The target is an XRE family transcriptional regulator from Achromobacter.

Target sequence: MQFNSEIFFAAPREAPMEPMRFLEQSEIARCATYRQAVRLAWEQRQPHGMTMRTLAELCGMYPQHVSSYLHEDPLMPSGAPRLNLPADKISVFEAAVGNYAVSQYLIRLGHLTIMQEVIATQGRA
Starting binder, a 93-residue minibinder: GSEKSFDEFIDKNAEEFEILVEAFGFKNKEDLVQFVAEQLEEAGVSPEKAKKFAEKFFEFIEKLRKAGNPREAFRAFAKEYPEEYIEILKKNQ

The predicted pose of the binder on its target:
């Protein structure tokens, strides 16, 4: 297996002590939303003591935006939607937290959608 | 039945399909295919099949990106999707 040194250089100065991880599929499967997957990735971060301010610095994001991305409620008290982690920040976010949970969630969403359509097509006959 | 359930699934996830398409637009084809194949290999799929299935997943993302309607993209793709891949996905849910 080839060791990927780019992971270490893409990581922050306080790089994860472990290589990037795929989380267990059972954990990914519990995520019902993109926001939940982002929160899972954060909860599983390495080092676990990483602060939201450190995450914001490493990813080139405002701390207030990070607070919004990681909030469990998708809506503000006003009913307006909270800001989600932008798609163009997924890679740097995953490198910062040391796991692939967000990408794993999105691939699972794509696979589930394909399964739903195939089953629906087969059920029509 | 199943057609109503599919339509509801599509509507419920519309915003996340946009994120999916955009996220994979920031990856080149080779990187996306490798990433998906690695996940399939961890689920027990042989390296050769994992790559072939990952390439089919890439084709799906491309169709989704080009279509203005997710339903049309999925319907057009479903008839060409490998049954073996679907069985693997069902087993590993």

Every structure here is modelled, and every verdict on binding is computed from those modelled interfaces, not measured.

Round 1: F24M

The starting design is the first incumbent, the name used here for the best design so far. What happens when Phe24, in the binder's first helix, gives up its aromatic ring for the flexible, sulfur-containing chain of Met?

Prediction: F24M ranks far worse than the incumbent, which stays. Phe24 lies against the target's Ile107, and Met24 still reaches it. Elsewhere, the binder's Phe9 loses Leu109, Phe57 loses Gly110 and Tyr81 loses Ile114, while Phe6, Glu38 and Leu40 pick up new neighbors. A likely reason is that a thin, flexible chain fills the space beside Ile107 less well than a rigid ring.

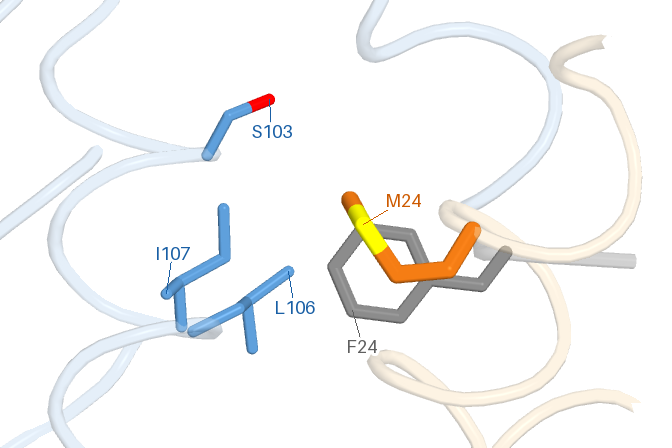
F24M on the binder, near Ser103, Leu106 and Ile107 of the target, with the old side chain in gray, the new one in orange and target residues in blue. Dashes in these pictures mark polar contacts in a single prediction; the description keeps to bonds found in a majority of the models.

Round 2: E16Y

Glu16 also sits in the first helix. Can a large aromatic residue, Tyr, take the place of this small acid?

Prediction: The calculation strongly disfavors E16Y, and the incumbent stays. Glu16 has a busy role: it hydrogen-bonds to the backbone of the target's Tyr34 and to Tyr105, and touches Thr33 as well. Tyr16 is not placed reliably in the model, so its own contacts cannot be read. Losing the negative charge, along with the acid's hydrogen bonds, probably explains the drop.

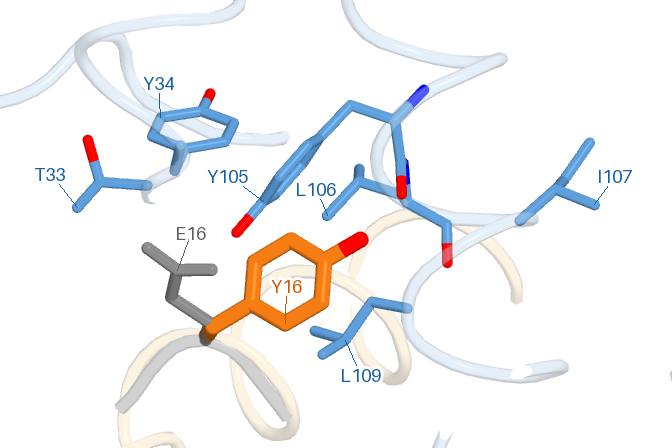
E16Y laid onto the earlier design's pose, near Thr33, Tyr34, Tyr105, Leu106, Ile107 and Leu109 of the target.

Round 3: E22Y/E42Q

Two acids change together here: Glu22 in the first helix becomes Tyr, and Glu42 in the second becomes Gln. How does the pair fare?

Prediction: Computed binding goes down sharply, so the incumbent is kept. Glu22 rests on the target's Ala87, and so does Tyr22. Glu42 has no steady partner, and Gln42 only grazes Gln25. The binder's Glu38 even gains contact with Phe22. These contacts don't explain so large a fall, and the round cannot say which mutation causes it.

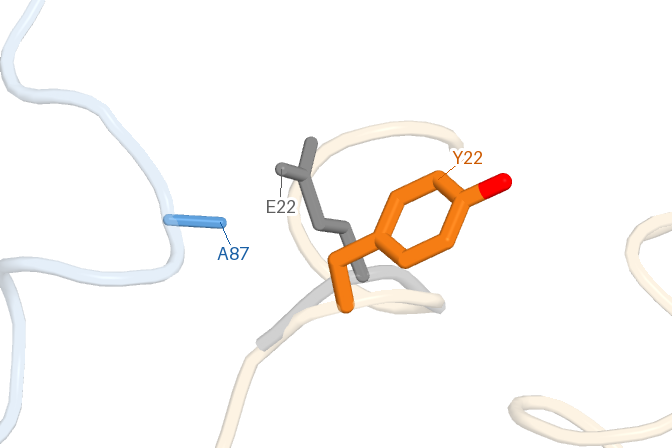
E22Y on the binder, near Ala87 of the target.

Round 4: F17W/A23V

Both mutations add bulk to the first helix: Phe17 becomes Trp, and Ala23 becomes Val. Does the interface have room for them?

Prediction: The double mutant is predicted to bind much more weakly, and the incumbent stays. Phe17 nestles against the target's Leu109 and Thr113; Trp17 keeps only a marginal touch on Leu109. Val23 does firm up contact with Ala87 and Ile90, but Glu16 loses Thr33 and Phe57 loses Ile114. Trp may simply be too large for the space at position 17, though the pairing leaves that unproven.

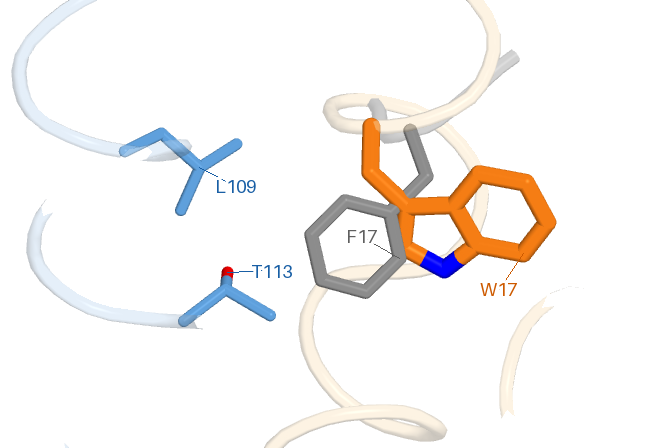
F17W on the binder, near Leu109 and Thr113 of the target.

Round 5: E16N/E42K

Position 16 now receives Asn, which is polar but uncharged, while Glu42 becomes Lys, reversing its charge. What does this combination do?

Prediction: It ranks far worse, leaving the incumbent in place. Asn16 keeps a hydrogen bond to the target's Tyr105 and gains Leu109, but loses its bond to the backbone of Tyr34. Lys42 settles on Phe22, and the binder's Gln39 gains a hydrogen bond to Gln25. The missing negative charge at position 16 is a plausible cause, but Lys42 could share the blame.

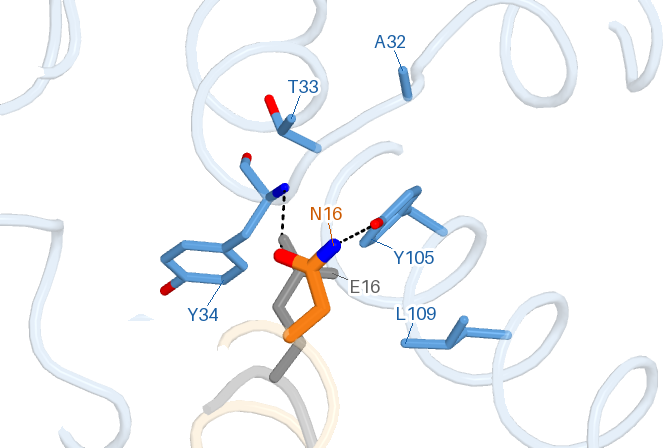
E16N on the binder, near Ala32, Thr33, Tyr34, Tyr105 and Leu109 of the target.

Round 6: E42Y

Glu42, in the second helix, is now changed alone, to Tyr. Is a large side chain that can both stack and hydrogen-bond useful here?

Prediction: E42Y is disfavored by the calculation, by a plain margin, and the incumbent stays. Glu42 makes no steady contact, whereas Tyr42 lies on the target's Phe22 and hydrogen-bonds to that residue's backbone and to Glu24. Meanwhile, the binder's Phe57 and Tyr81 both lose Ile114, although Phe77 reaches it. Perhaps the new contacts cost more greasy packing elsewhere than they repay.

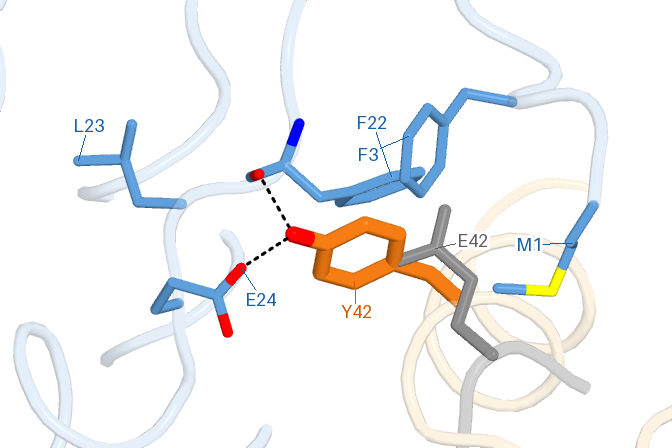
E42Y on the binder, near Met1, Phe3, Phe22, Leu23 and Glu24 of the target.

Round 7: F17L/F35I

Two aromatic residues become smaller, branched aliphatic ones: Phe17 in the first helix turns into Leu, and Phe35 in the second into Ile. What does trimming both do?

Prediction: The pair ranks better than the incumbent and replaces it. Leu17 still meets the target's Leu109 and Thr113, and Ile35 keeps all of Phe35's neighbors: Phe22, Tyr100, Ser103 and Ile107. Nearby, the binder's Lys27 gains a hydrogen bond to Ser91 and a salt bridge with Glu94, and Glu38 now touches Phe22. Smaller greasy side chains may fit these spots with less crowding, but the gain belongs to the pair, not to either mutation alone.

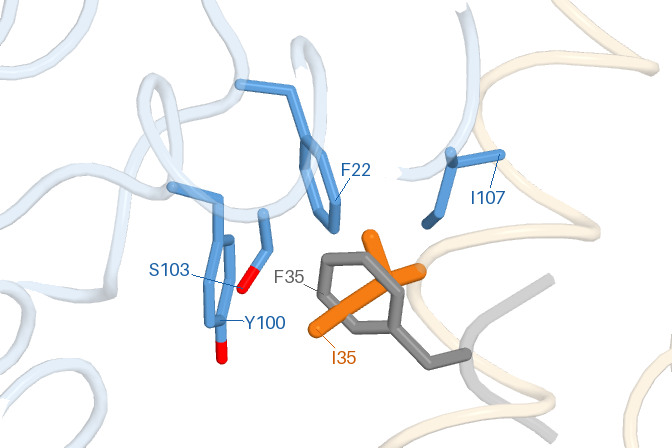
F35I on the binder, near Phe22, Tyr100, Ser103 and Ile107 of the target.

Round 8: E38L

The incumbent now carries Leu17 and Ile35. What if Glu38, in the second helix, becomes the purely greasy Leu?

Prediction: Computed binding goes down, and the incumbent stays. Glu38 leans on the target's Phe22, and Leu38 does the same. The losses lie elsewhere: the binder's Phe24 drops Ser103 and Ile107, and Glu42 gives up a hydrogen bond to the backbone of Gln25. One possible reason is that this position prefers a polar side chain to a greasy one.

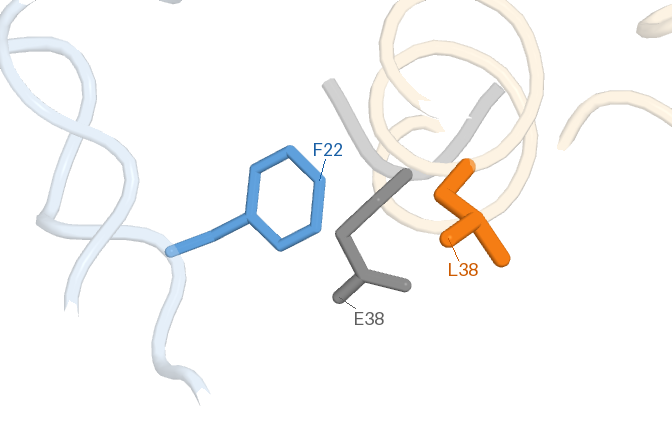
E38L on the binder, near Phe22 of the target.

Round 9: E16D

Asp carries the same charge as Glu on a side chain one carbon shorter. Does that small change matter at position 16?

Prediction: E16D is favored by the calculation and becomes the new incumbent. Asp16 keeps Glu16's hydrogen bonds to the backbone of the target's Tyr34 and to Tyr105. Farther away, the binder's Phe24 loses Ser103 and Phe77 loses Ile114, so the contact list alone doesn't account for the gain. A shorter acid may hold the same partners more snugly.

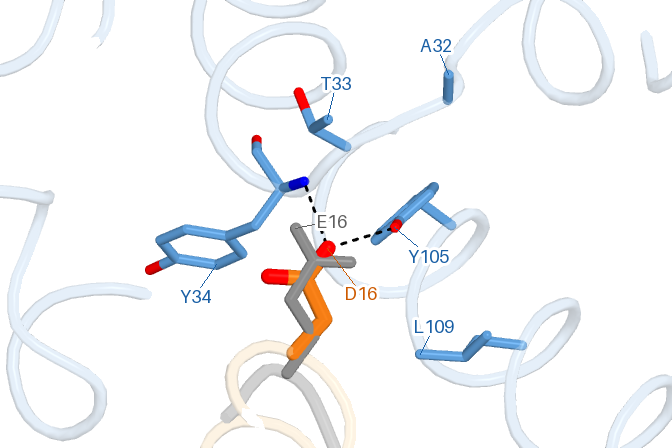
E16D on the binder, near Ala32, Thr33, Tyr34, Tyr105 and Leu109 of the target.

Round 10: F26H/V36S

With Asp16 now in the incumbent, two greasy residues turn polar: Phe26, near the end of the first helix, becomes His, and Val36 in the second becomes Ser. Can the interface absorb both?

Prediction: This double mutant ranks far worse, so the incumbent stays. His26 keeps Phe26's contacts with the target's Ala87 and Asp88. Val36 sits against Ile107, but Ser36 hardly meets it. The small, polar Ser probably leaves Ile107 poorly covered, though the round does not separate the two mutations.

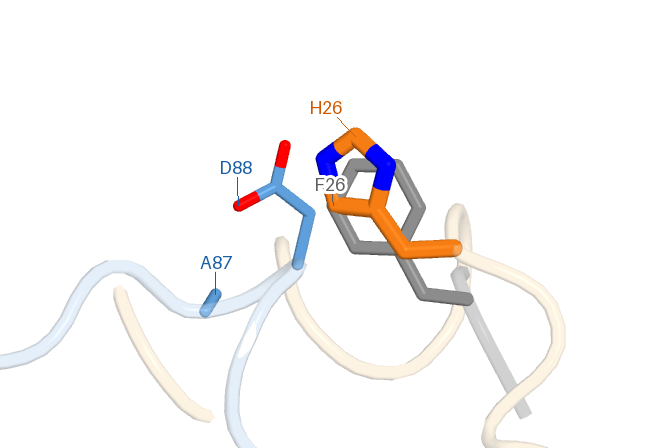
F26H on the binder, near Ala87 and Asp88 of the target.

Round 11: G1S

Gly1 is the first residue of the binder, in a loop. Does adding a small hydroxyl-bearing side chain there change anything?

Prediction: G1S ranks level with the incumbent, which is kept. Neither Gly1 nor Ser1 has a steady contact with the target, and no others shift. The likely reason is plain: this end of the chain is too far from the target to matter.

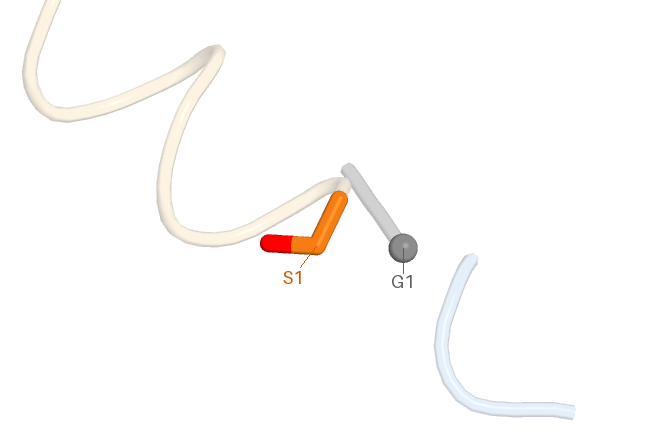
G1S on the binder, with no target residue close enough to be drawn.

Round 12: E38H/I88V

Glu38 becomes His, a polar ring, while Ile88 in the last helix loses one carbon to become Val. What is the net effect?

Prediction: Predicted binding is essentially unchanged, and the incumbent stays. His38 rests on the target's Phe22 just as Glu38 does, and position 88 has no steady contact with either residue. His probably serves here because it is polar yet can still lie against an aromatic neighbor.

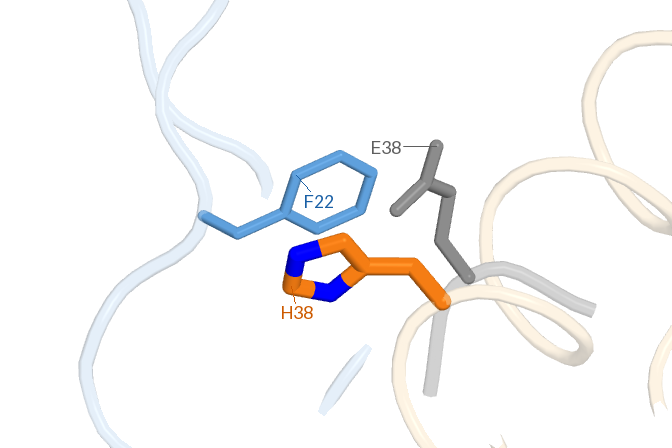
E38H on the binder, near Phe22 of the target.

Round 13: F57L/I86M

In the third helix, Phe57 becomes the smaller Leu; in the fifth, Ile86 becomes the longer Met. Can one make up for the other?

Prediction: The pair is predicted to bind far more weakly, and the incumbent stays. Phe57 spans the target's Ile107, Gly110, His111 and Ile114, while Leu57 holds only His111. Met86 keeps Val118 and adds Ile114 and Met115. The best inference is that Leu is too small to cover the patch Phe57 fills, and Met86 does not make up the loss.

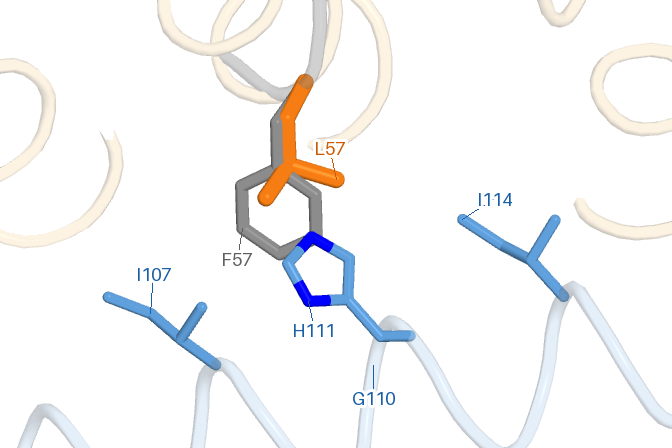
F57L on the binder, near Ile107, Gly110, His111 and Ile114 of the target.

Round 14: F26H/E38H

F26H returns, this time beside E38H. How do two His residues fare together?

Prediction: They rank about the same as the incumbent, which is retained. His38 keeps the target's Phe22, but His26 loses Ala87 and Asp88 altogether. The binder's Lys27 also drops its hydrogen bond to Ser91, and Ile35 drops Ser103. Phe26's contacts therefore seem to contribute little, which makes V36S the likelier culprit in round 10.

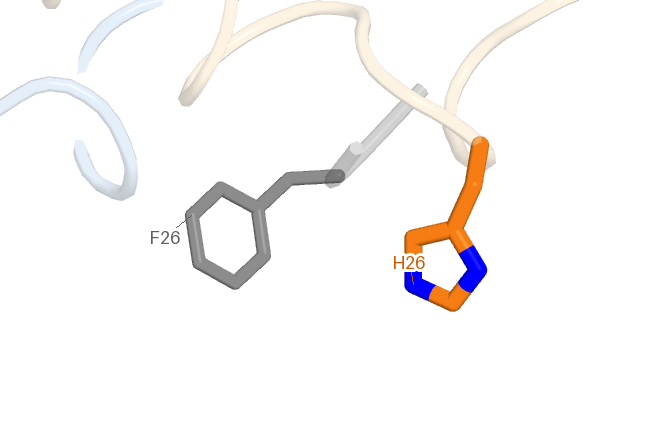
F26H, with the old binder laid onto the new pose and no target residue close enough to be drawn.

Round 15: P82K

Pro82 lies in the loop before the last helix. What does a long, charged Lys do in its place?

Prediction: P82K leaves computed binding about where it was, and the incumbent stays. Pro82 touches nothing steadily, whereas Lys82 hydrogen-bonds to both the side chain and the backbone of the target's Thr121. In exchange, the binder's Phe26 loses Ala87, Tyr81 loses Ile114 and Ile86 loses Val118. The new polar contacts may be offset by this lost packing.

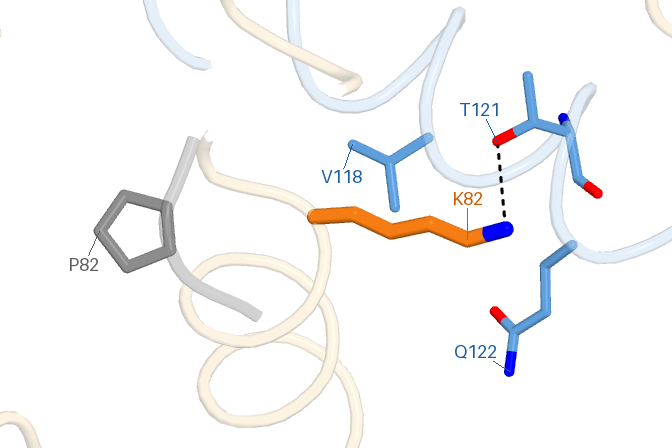
P82K, with the old binder laid onto the new pose, near Val118, Thr121 and Gln122 of the target.

Round 16: V36S/F60M

V36S comes back with a new partner, F60M, in the third helix. Does the pair hold up?

Prediction: It ranks worse than the incumbent, which remains the best. Ser36 gains a hydrogen bond to the target's His111 but loses Ile107. Met60 keeps Phe60's contact with Ile114, while the binder's Tyr85 lets go of His111 entirely. A small polar residue probably cannot replace Val's greasy cover over Ile107, though F60M may contribute to the fall.

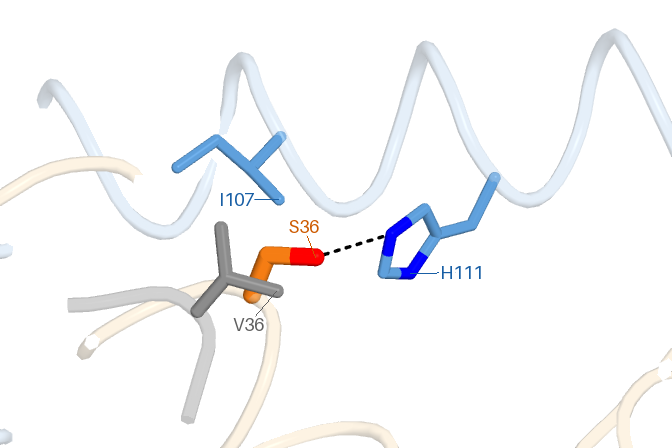
V36S on the binder, near Ile107 and His111 of the target.

The overall best

The best design is the incumbent from round 9, the start plus E16D/F17L/F35I, and it ranks far better than the start.

Final binder sequence: GSEKSFDEFIDKNAEDLEILVEAFGFKNKEDLVQIVAEQLEEAGVSPEKAKKFAEKFFEFIEKLRKAGNPREAFRAFAKEYPEEYIEILKKNQ

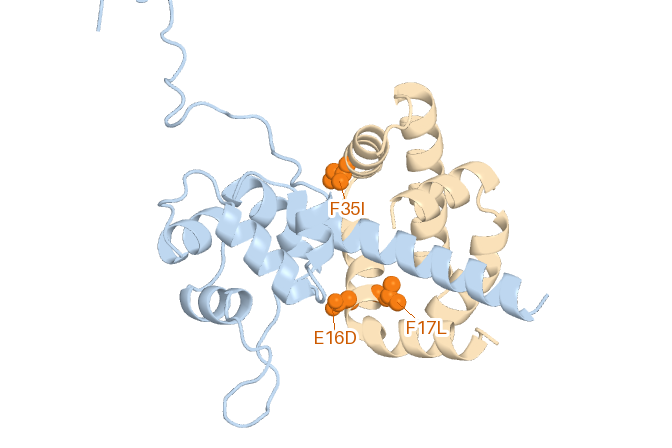
The whole final complex, with the target in pale blue, the binder in pale orange and the side chains that differ from the start, at positions 16, 17 and 35, as orange spheres.

What this target wants from a binder

The predictions favor a short acid at position 16, where Asp reaches the backbone of the target's Tyr34 and also Tyr105. Tyr there is strongly disfavored, and Asn fares badly too, though only alongside E42K.

Around the target's Leu109, Ile107 and Ile114, they favor greasy side chains of the right size. Leu at 17 and Ile at 35 improve the design as a pair, while Trp at 17 belongs to a losing pair. Phe24 should stay aromatic, since Met alone costs a lot. Val36 is best left greasy: Ser loses in both of its pairings. Phe57 looks worth keeping broad, with the caution that Leu was tried only alongside I86M.

Near the target's Phe22, position 38 accepts Glu or His but not Leu, so a polar residue is the safer choice. Position 42 gains nothing from Tyr, and Gln and Lys appear only in losing pairs; Glu is the one to keep. Positions 1 and 82 tolerate change, and 26 and 88 appear to as well, so they offer little to gain.

The broader lesson is to avoid trading snug packing for extra contacts at the edge: E42Y and P82K both add hydrogen bonds, yet neither is predicted to improve binding.